The target is a DUF2268 domain-containing protein from Paracoccaceae, and the sequence modelled here may be one domain of it. DUF stands for domain of unknown function.

Target sequence: MTWHLHFLNARGQLDRWRPAVEEGVEKVRRRCARVVEALPAADFVVRAEPGGAIPEIGHVGQSPAPGVIFLTLDPTNPALVTHMGAAFERMVAHEVHHALRWEGPGYGDSLGEALVSEGLAGQFVRLLFQSPPEPWERSTPNAALREAAGRARTQWDATDYGHARWFYGRGELGRWTGYALGYRLVGLWLSERPGRSAADAAHEPAASFRPLLDRLAALGC

The binding site combines several kinds of surface. Strands contribute Arg47, Glu49, Val60, Gln62, Val68 and Phe70, and the loops between them contribute Gly51, Gly52 and Pro64. Helices supply Trp102, His163, Ala164 and Tyr168, while Arg170 and Arg175 lie in a loop beyond them. It is therefore a site with greasy and aromatic patches, exposed backbone, and a positively charged edge.

The binder is a minibinder of 94 residues, built from helices.

Starting binder sequence: MRNEAAKEELEELMEQLEKIISKNAPSLAADYMFDQHDRLLESGTAEELAAFVQRAINQINIYIAFGGERFRDSLPRLLEIRRRLRRVAREFRA

In the starting model, helix 2 of the binder crossed the centre of the site. Its Tyr32 reached Gly52, Val60 and Tyr168, and its Asp35 paired with Arg175. Glu18 on helix 1 paired with Arg170, and helix 3 covered the strands through Arg55, Asn58, Ile62 and Phe66. Every structure described here is a model, and every effect on binding was computed, not measured.

## Asp35→Ser

The first candidate changed Asp35, on helix 2, to serine, and the substitution was predicted to be severely damaging. The starting design remained the incumbent. Asp35 had packed on the target's Tyr168 and Arg175 and formed a salt bridge with Arg175. The model of the serine version was too uncertain to show what replaced those contacts. Serine is shorter and uncharged, so loss of the charge pairing is a likely reason.

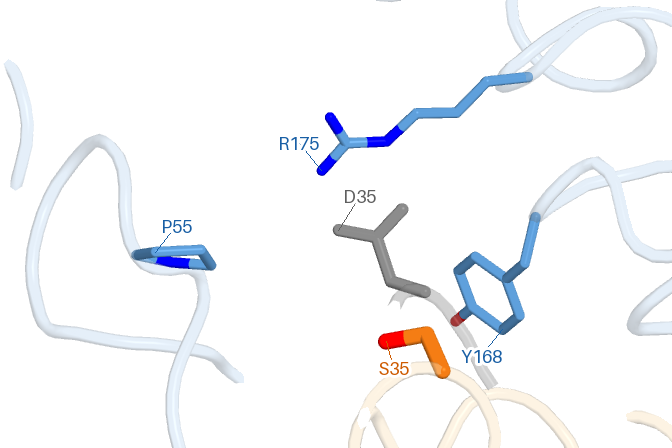
Close-up of Asp35→Ser, with the old side chain in gray, the new one in orange, and target residues Pro55, Tyr168 and Arg175 in blue. Throughout, dashed lines are the polar contacts of just the one model drawn; only those that persist from model to model count as bonds in the text.

## Tyr32→Ser with Asp35→Glu

This candidate carried two helix 2 substitutions, Tyr32→Ser and Asp35→Glu, and was predicted to bind worse than the incumbent, which stayed in place. In the incumbent, Tyr32 hydrogen-bonded to the backbone of the target's Gly52 and packed on Gly52, Val60 and Tyr168, while Asp35 held Arg175. No new contacts could be read with confidence. Serine gives up the aromatic ring, which may have cost packing, but the pair cannot be separated here.

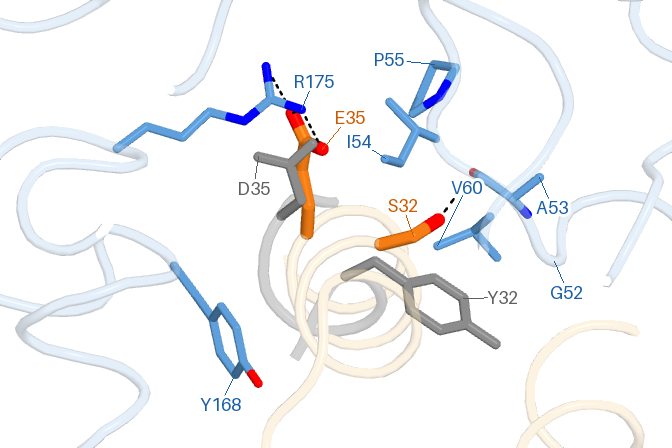
Close-up of Tyr32→Ser and Asp35→Glu, with target residues Gly52, Ala53, Ile54, Pro55, Val60, Tyr168 and Arg175.

## Ala30→Ser

Changing Ala30 to serine, again on helix 2, was predicted to be damaging, and the incumbent was kept. Ala30 had made only slight contact with the target's Gln62, and the serine model was not reliable enough to show a replacement. The contacts do not explain why so small a change, the addition of one hydroxyl, should matter.

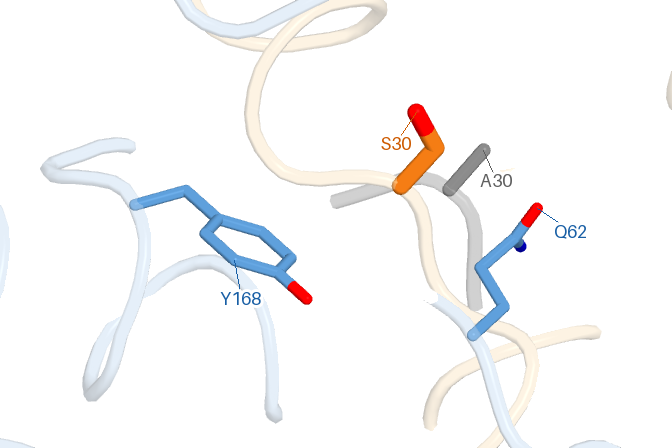
Close-up of Ala30→Ser, with target residues Gln62 and Tyr168.

## Asn58→His

On helix 3, Asn58 became histidine, and the candidate was predicted to bind worse. The incumbent did not change. Asn58 had hydrogen-bonded to Glu49 on one of the target's strands. Whether histidine kept any such bond is unclear, because its modelled placement was uncertain. Its ring is bulkier than the asparagine side chain, which may have fitted less well beside Glu49.

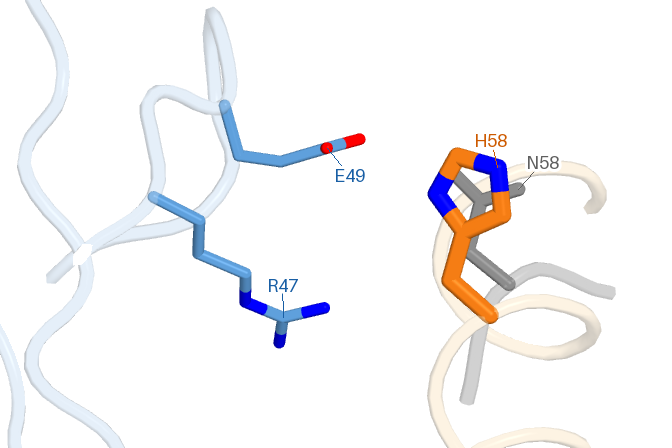
Close-up of Asn58→His, with target residues Arg47 and Glu49.

## Ser22→His

Ser22, near the end of helix 1, was replaced by histidine. This substitution was predicted to be tolerated, with binding about the same, so it was not carried forward. Ser22 had only grazed Asp109, Thr159, Gly162 and His163 of the target. His22 hydrogen-bonded to the backbone of Thr159 and Asp160 and packed on Asp160 and Tyr161. Those contacts look richer, yet they brought no predicted gain, and the model does not show what offset them.

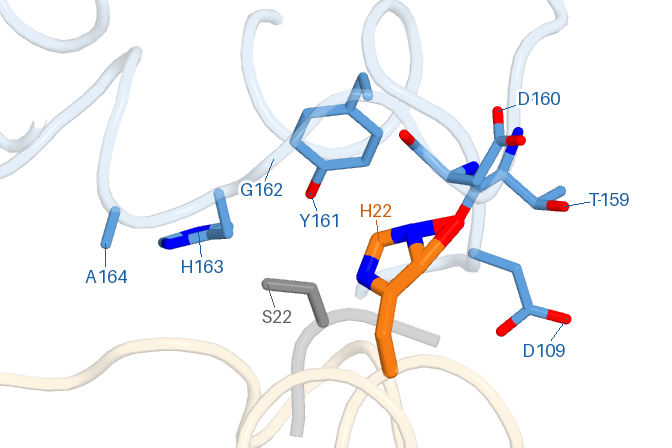
Close-up of Ser22→His, with target residues Asp109, Thr159, Asp160, Tyr161, Gly162, His163 and Ala164.

## Asn24→Arg with Tyr32→Ala

Asn24→Arg, at the end of helix 1, came together with Tyr32→Ala on helix 2. The pair was predicted to be strongly advantageous, and this candidate became the new incumbent. Asn24 had only brushed Asp109, and Arg24 made no steady contact with the target. Tyr32 gave up its bond to Gly52 and its packing, leaving Ala32 in light contact with Ala53 and Ile54.

The binder also shifted on the site. Ser22 now packed on His163, Ser27 packed on Gln62, and the backbone of Ser27 hydrogen-bonded to Tyr168. In exchange, the Glu18 salt bridge and the His37 hydrogen bond to Arg170 disappeared, as did the packing of Phe34 on Ala164. The smaller alanine may have allowed the shift, but the contacts do not settle the matter, and neither substitution can be credited alone.

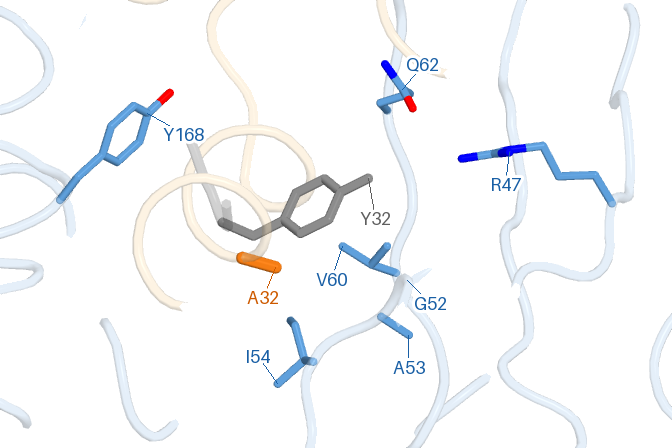
Close-up of Tyr32→Ala, with target residues Arg47, Gly52, Ala53, Ile54, Val60, Gln62 and Tyr168.

## Leu28→Ile with Asp31→Asn

Built on the new incumbent, this candidate combined Leu28→Ile and Asp31→Asn, both on helix 2, and was predicted to bind far worse. The incumbent stood. Leu28 had packed on the target's Trp136 and Tyr179, whereas Ile28 packed on Ile54 and Val60. Asp31 had packed on Tyr168, paired with Arg175 and hydrogen-bonded to Trp176; Asn31 kept only the packing. Gln59 gained a hydrogen bond to Arg47, while Ile62 lost its packing on Pro64. Asparagine has no charge to offer Arg175, a plausible part of the cost, though the two effects remain mixed.

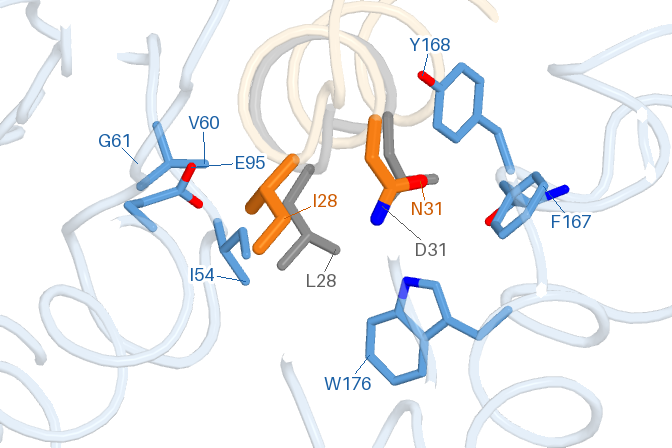
Close-up of Leu28→Ile and Asp31→Asn, with target residues Ile54, Val60, Gly61, Glu95, Phe167, Tyr168 and Trp176.

## Glu18→Tyr

Tyrosine replaced Glu18 on helix 1, and the result was predicted to be severely damaging. The incumbent was retained. In it, Glu18 packed on Ala164 and hydrogen-bonded to that residue's backbone. The tyrosine model gave no dependable view of new contacts. The ring is much bulkier than glutamate and lacks its charge, so it may simply not suit this spot.

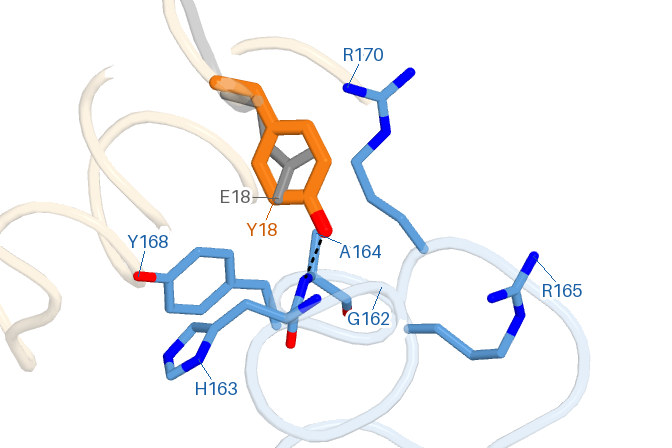
Close-up of Glu18→Tyr, with target residues Gly162, His163, Ala164, Arg165, Tyr168 and Arg170.

## Arg55→Pro

Arg55, on helix 3, was changed to proline, and the candidate was predicted to bind worse. It did not displace the incumbent. Arg55 had packed on the target's Glu49 and Gly51 and hydrogen-bonded to the backbone of Gly51. Pro55 packed only on Glu49, and Gln36 lost its own hydrogen bond to the Gly51 backbone. Proline's side chain has no polar group with which to replace the lost bond, which probably contributed.

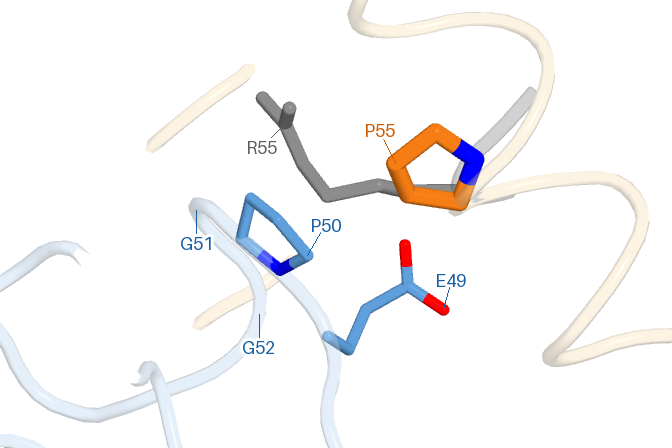
Close-up of Arg55→Pro, with target residues Glu49, Pro50, Gly51 and Gly52.

## Glu18→Asp

Here Glu18 became aspartate, and despite the conserved charge the substitution was predicted to be highly damaging. The incumbent held. The hydrogen bond to the backbone of Ala164 vanished, leaving Asp18 in only faint contact with Ala164 and Arg170, and Ile62 no longer packed on Pro64. Aspartate is one carbon shorter than glutamate, so it may fall short of the target.

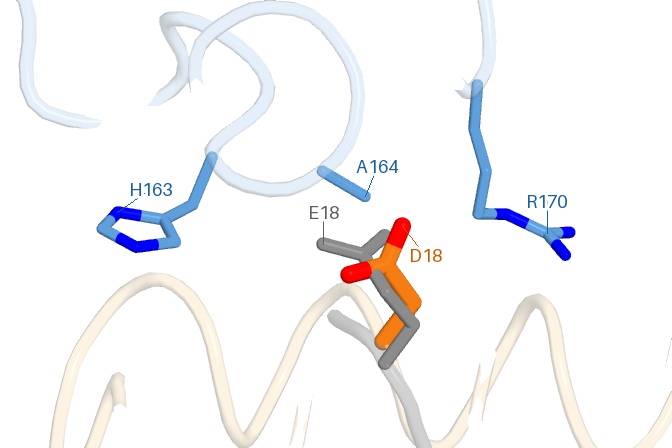
Close-up of Glu18→Asp, with target residues His163, Ala164 and Arg170.

## Gly67→Trp

At the end of helix 3, Gly67 was replaced by tryptophan, a change predicted to be damaging. The incumbent remained. Gly67 had lightly touched Pro64 and Ala65. Trp67 packed on Gln62, Pro64, Ala65, Val68 and Phe70, Ala25 packed on Pro64, and Gln59 bonded to Arg47. Elsewhere, Asn58 lost its bond to Glu49, Ser27 left Gln62, and Arg55 exchanged the backbone of Gly51 for that of Pro50. The bulky ring may have disturbed neighbouring contacts more than its own packing repaid.

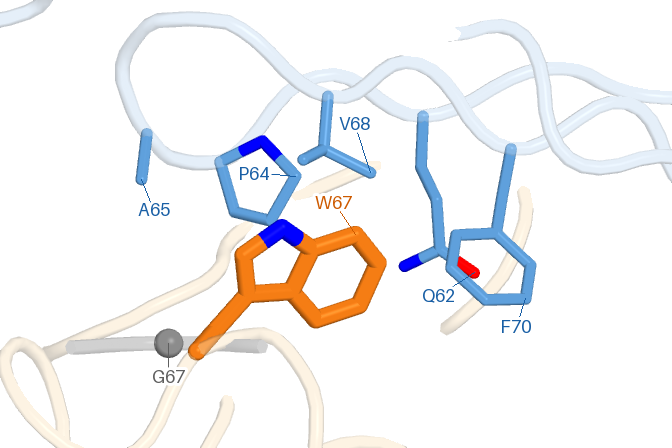
Close-up of Gly67→Trp, with target residues Gln62, Pro64, Ala65, Val68 and Phe70.

## Leu28→Gln with Arg39→Tyr

Two helix 2 substitutions, Leu28→Gln and Arg39→Tyr, were predicted to bind worse together, and the incumbent was unchanged. Leu28 had packed on Trp136 and Tyr179; Gln28 packed on Ile54 and Tyr179. Arg39 had sat near the like-charged Arg175, while Tyr39 made no steady contact. Glu18 regained a salt bridge with Arg170, but the Ser27 backbone bond to Tyr168, the Ala30 packing on Tyr168 and the Asp31 bond to Trp176 were lost. Polar glutamine is probably a poorer partner for aromatic residues than leucine, though Arg39→Tyr may also have contributed.

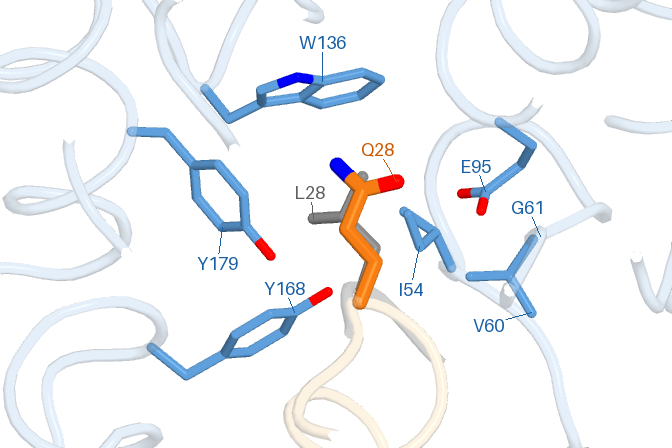
Close-up of Leu28→Gln, with target residues Ile54, Val60, Gly61, Glu95, Trp136, Tyr168 and Tyr179.

## Gln36→Asn

Gln36, on helix 2, was shortened to asparagine, and the candidate was predicted to bind far worse. The incumbent kept its place. Asn36 preserved the hydrogen bond to the backbone of Gly51. Glu18 even packed on Arg170 and formed a salt bridge with it, and Arg55 hydrogen-bonded to the backbone of Pro50. Nothing in these contacts accounts for so large a predicted loss.

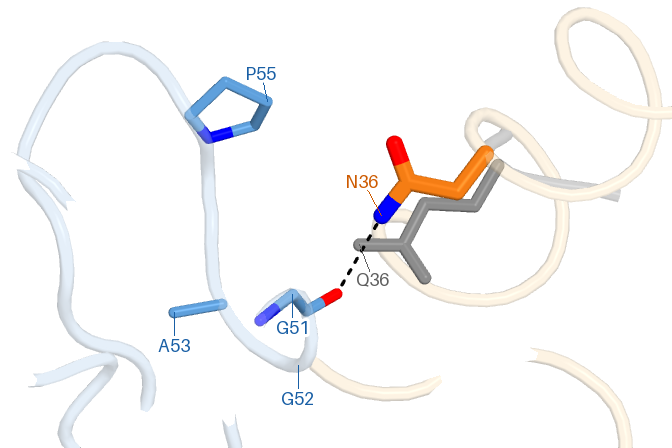
Close-up of Gln36→Asn, with target residues Gly51, Gly52, Ala53 and Pro55.

## Ala29→Val with Gly67→Asp

Ala29→Val on helix 2 and Gly67→Asp at the end of helix 3 were predicted to be severely damaging as a pair. The incumbent was not replaced. Ala29 had packed on the target's Val60 and Gln62, and Gly67 had lightly touched Pro64 and Ala65. The altered model was too uncertain to reveal new contacts. Valine's extra bulk may have crowded the surface at Val60, but aspartate could equally be responsible.

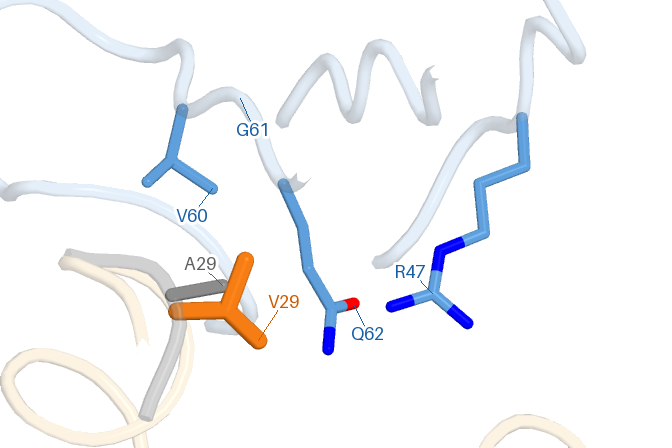
Close-up of Ala29→Val, with target residues Arg47, Val60, Gly61 and Gln62.

## Arg55→Tyr with Arg70→Met

This candidate paired Arg55→Tyr on helix 3 with Arg70→Met on helix 4, and was predicted to bind far worse. The incumbent survived. Arg55 had packed on Glu49 and Gly51 and bonded to the backbone of Gly51, while Arg70 had packed on Trp102. The new side chains could not be placed dependably. Both substitutions remove a positive charge, and near Glu49 that loss may be costly, but their shares cannot be divided.

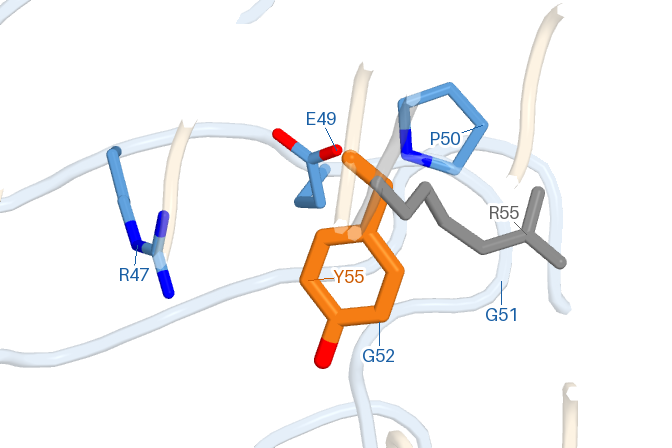
Close-up of Arg55→Tyr, with target residues Arg47, Glu49, Pro50, Gly51 and Gly52.

## Asp31→Tyr with Asp35→Asn

Both acids on helix 2 were altered here, Asp31→Tyr and Asp35→Asn, with a predicted effect that was strongly damaging. The incumbent carried on. Asp31 and Asp35 had each formed a salt bridge with Arg175. Tyr31 packed on Tyr168, Arg175 and Trp176 and hydrogen-bonded to Arg175, while Asn35 lost steady contact and Ala32 packed on Ala53. With both negative charges gone, Arg175 was left without its charge partners, a likely reason for the decline.

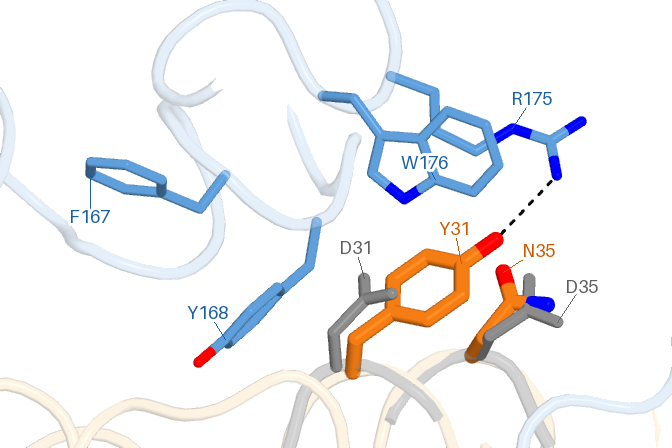
Close-up of Asp31→Tyr and Asp35→Asn, with target residues Phe167, Tyr168, Arg175 and Trp176.

## Asp35→Glu

Asp35→Glu now appeared alone on the incumbent, where it was predicted to be advantageous, and the candidate became the new incumbent. Glu35 kept the salt bridge and packing with Arg175 and added packing on Tyr168. Asp31 gained packing and a hydrogen bond with Tyr179, and Gln59 bonded to Arg47. Some contacts were lost: Glu18 with Ala164, Ala30 with Tyr168, and the Ser27 backbone bond to Tyr168. Glutamate's greater length, with its charge retained, may explain the added reach.

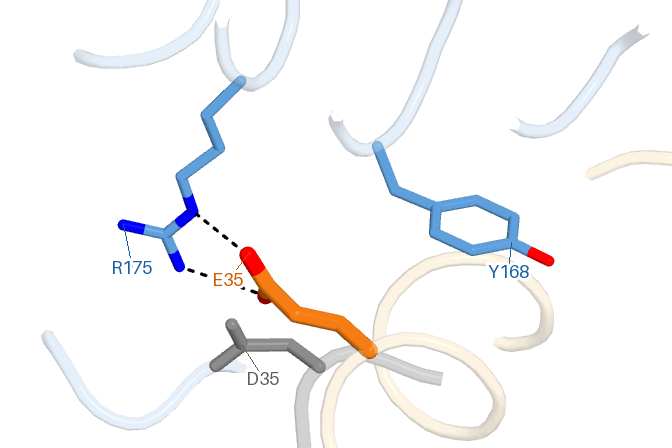
Close-up of Asp35→Glu, with target residues Tyr168 and Arg175.

## The final design

The last incumbent was the best design overall, and it was predicted to bind far better than the start. It differed by Asn24→Arg, Tyr32→Ala and Asp35→Glu.

Final binder sequence: MRNEAAKEELEELMEQLEKIISKRAPSLAADAMFEQHDRLLESGTAEELAAFVQRAINQINIYIAFGGERFRDSLPRLLEIRRRLRRVAREFRA

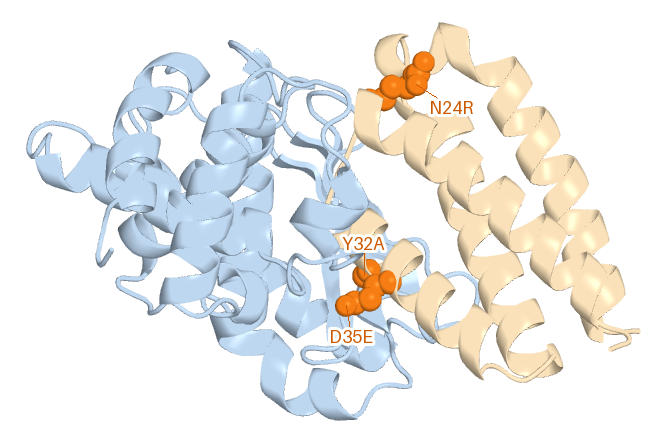
The whole final complex, with the target in pale blue, the binder in pale orange, and the side chains that differ from the start shown as orange spheres.

## What this target wants from a binder

The predictions favored an acidic face on helix 2 opposite the target's arginines. Position 35 needed a negative charge, and glutamate was preferred to aspartate once Arg24 and Ala32 were present. Asp31 also appeared to matter, though it was altered only alongside other residues. In the final model Asp38 paired with Arg170 as well.

Position 28 appeared to suit leucine, which sat among Ile54, Met91, His94, Trp136 and Tyr179; isoleucine and glutamine both appeared in weaker candidates, but never alone. Small residues seemed right at 29, 30 and 32, with the case for alanine at 32 tied to Arg24.

At the strands and their loops, the predictions favored polar side chains with the right reach: Arg55 at Glu49 and Gly51, Asn58 at Glu49, and Gln36 at Gly51. Ile62 and Phe66 covered the greasier surface around Phe70. On helix 1, Glu18 was best left alone, since both a shorter acid and a bulky ring were predicted to be very costly, even though its contacts varied between models.

The changes to avoid were loss of negative charge near Arg175, proline at 55, and tryptophan at 67. More contacts did not reliably mean better predicted binding, as His22 and Trp67 showed.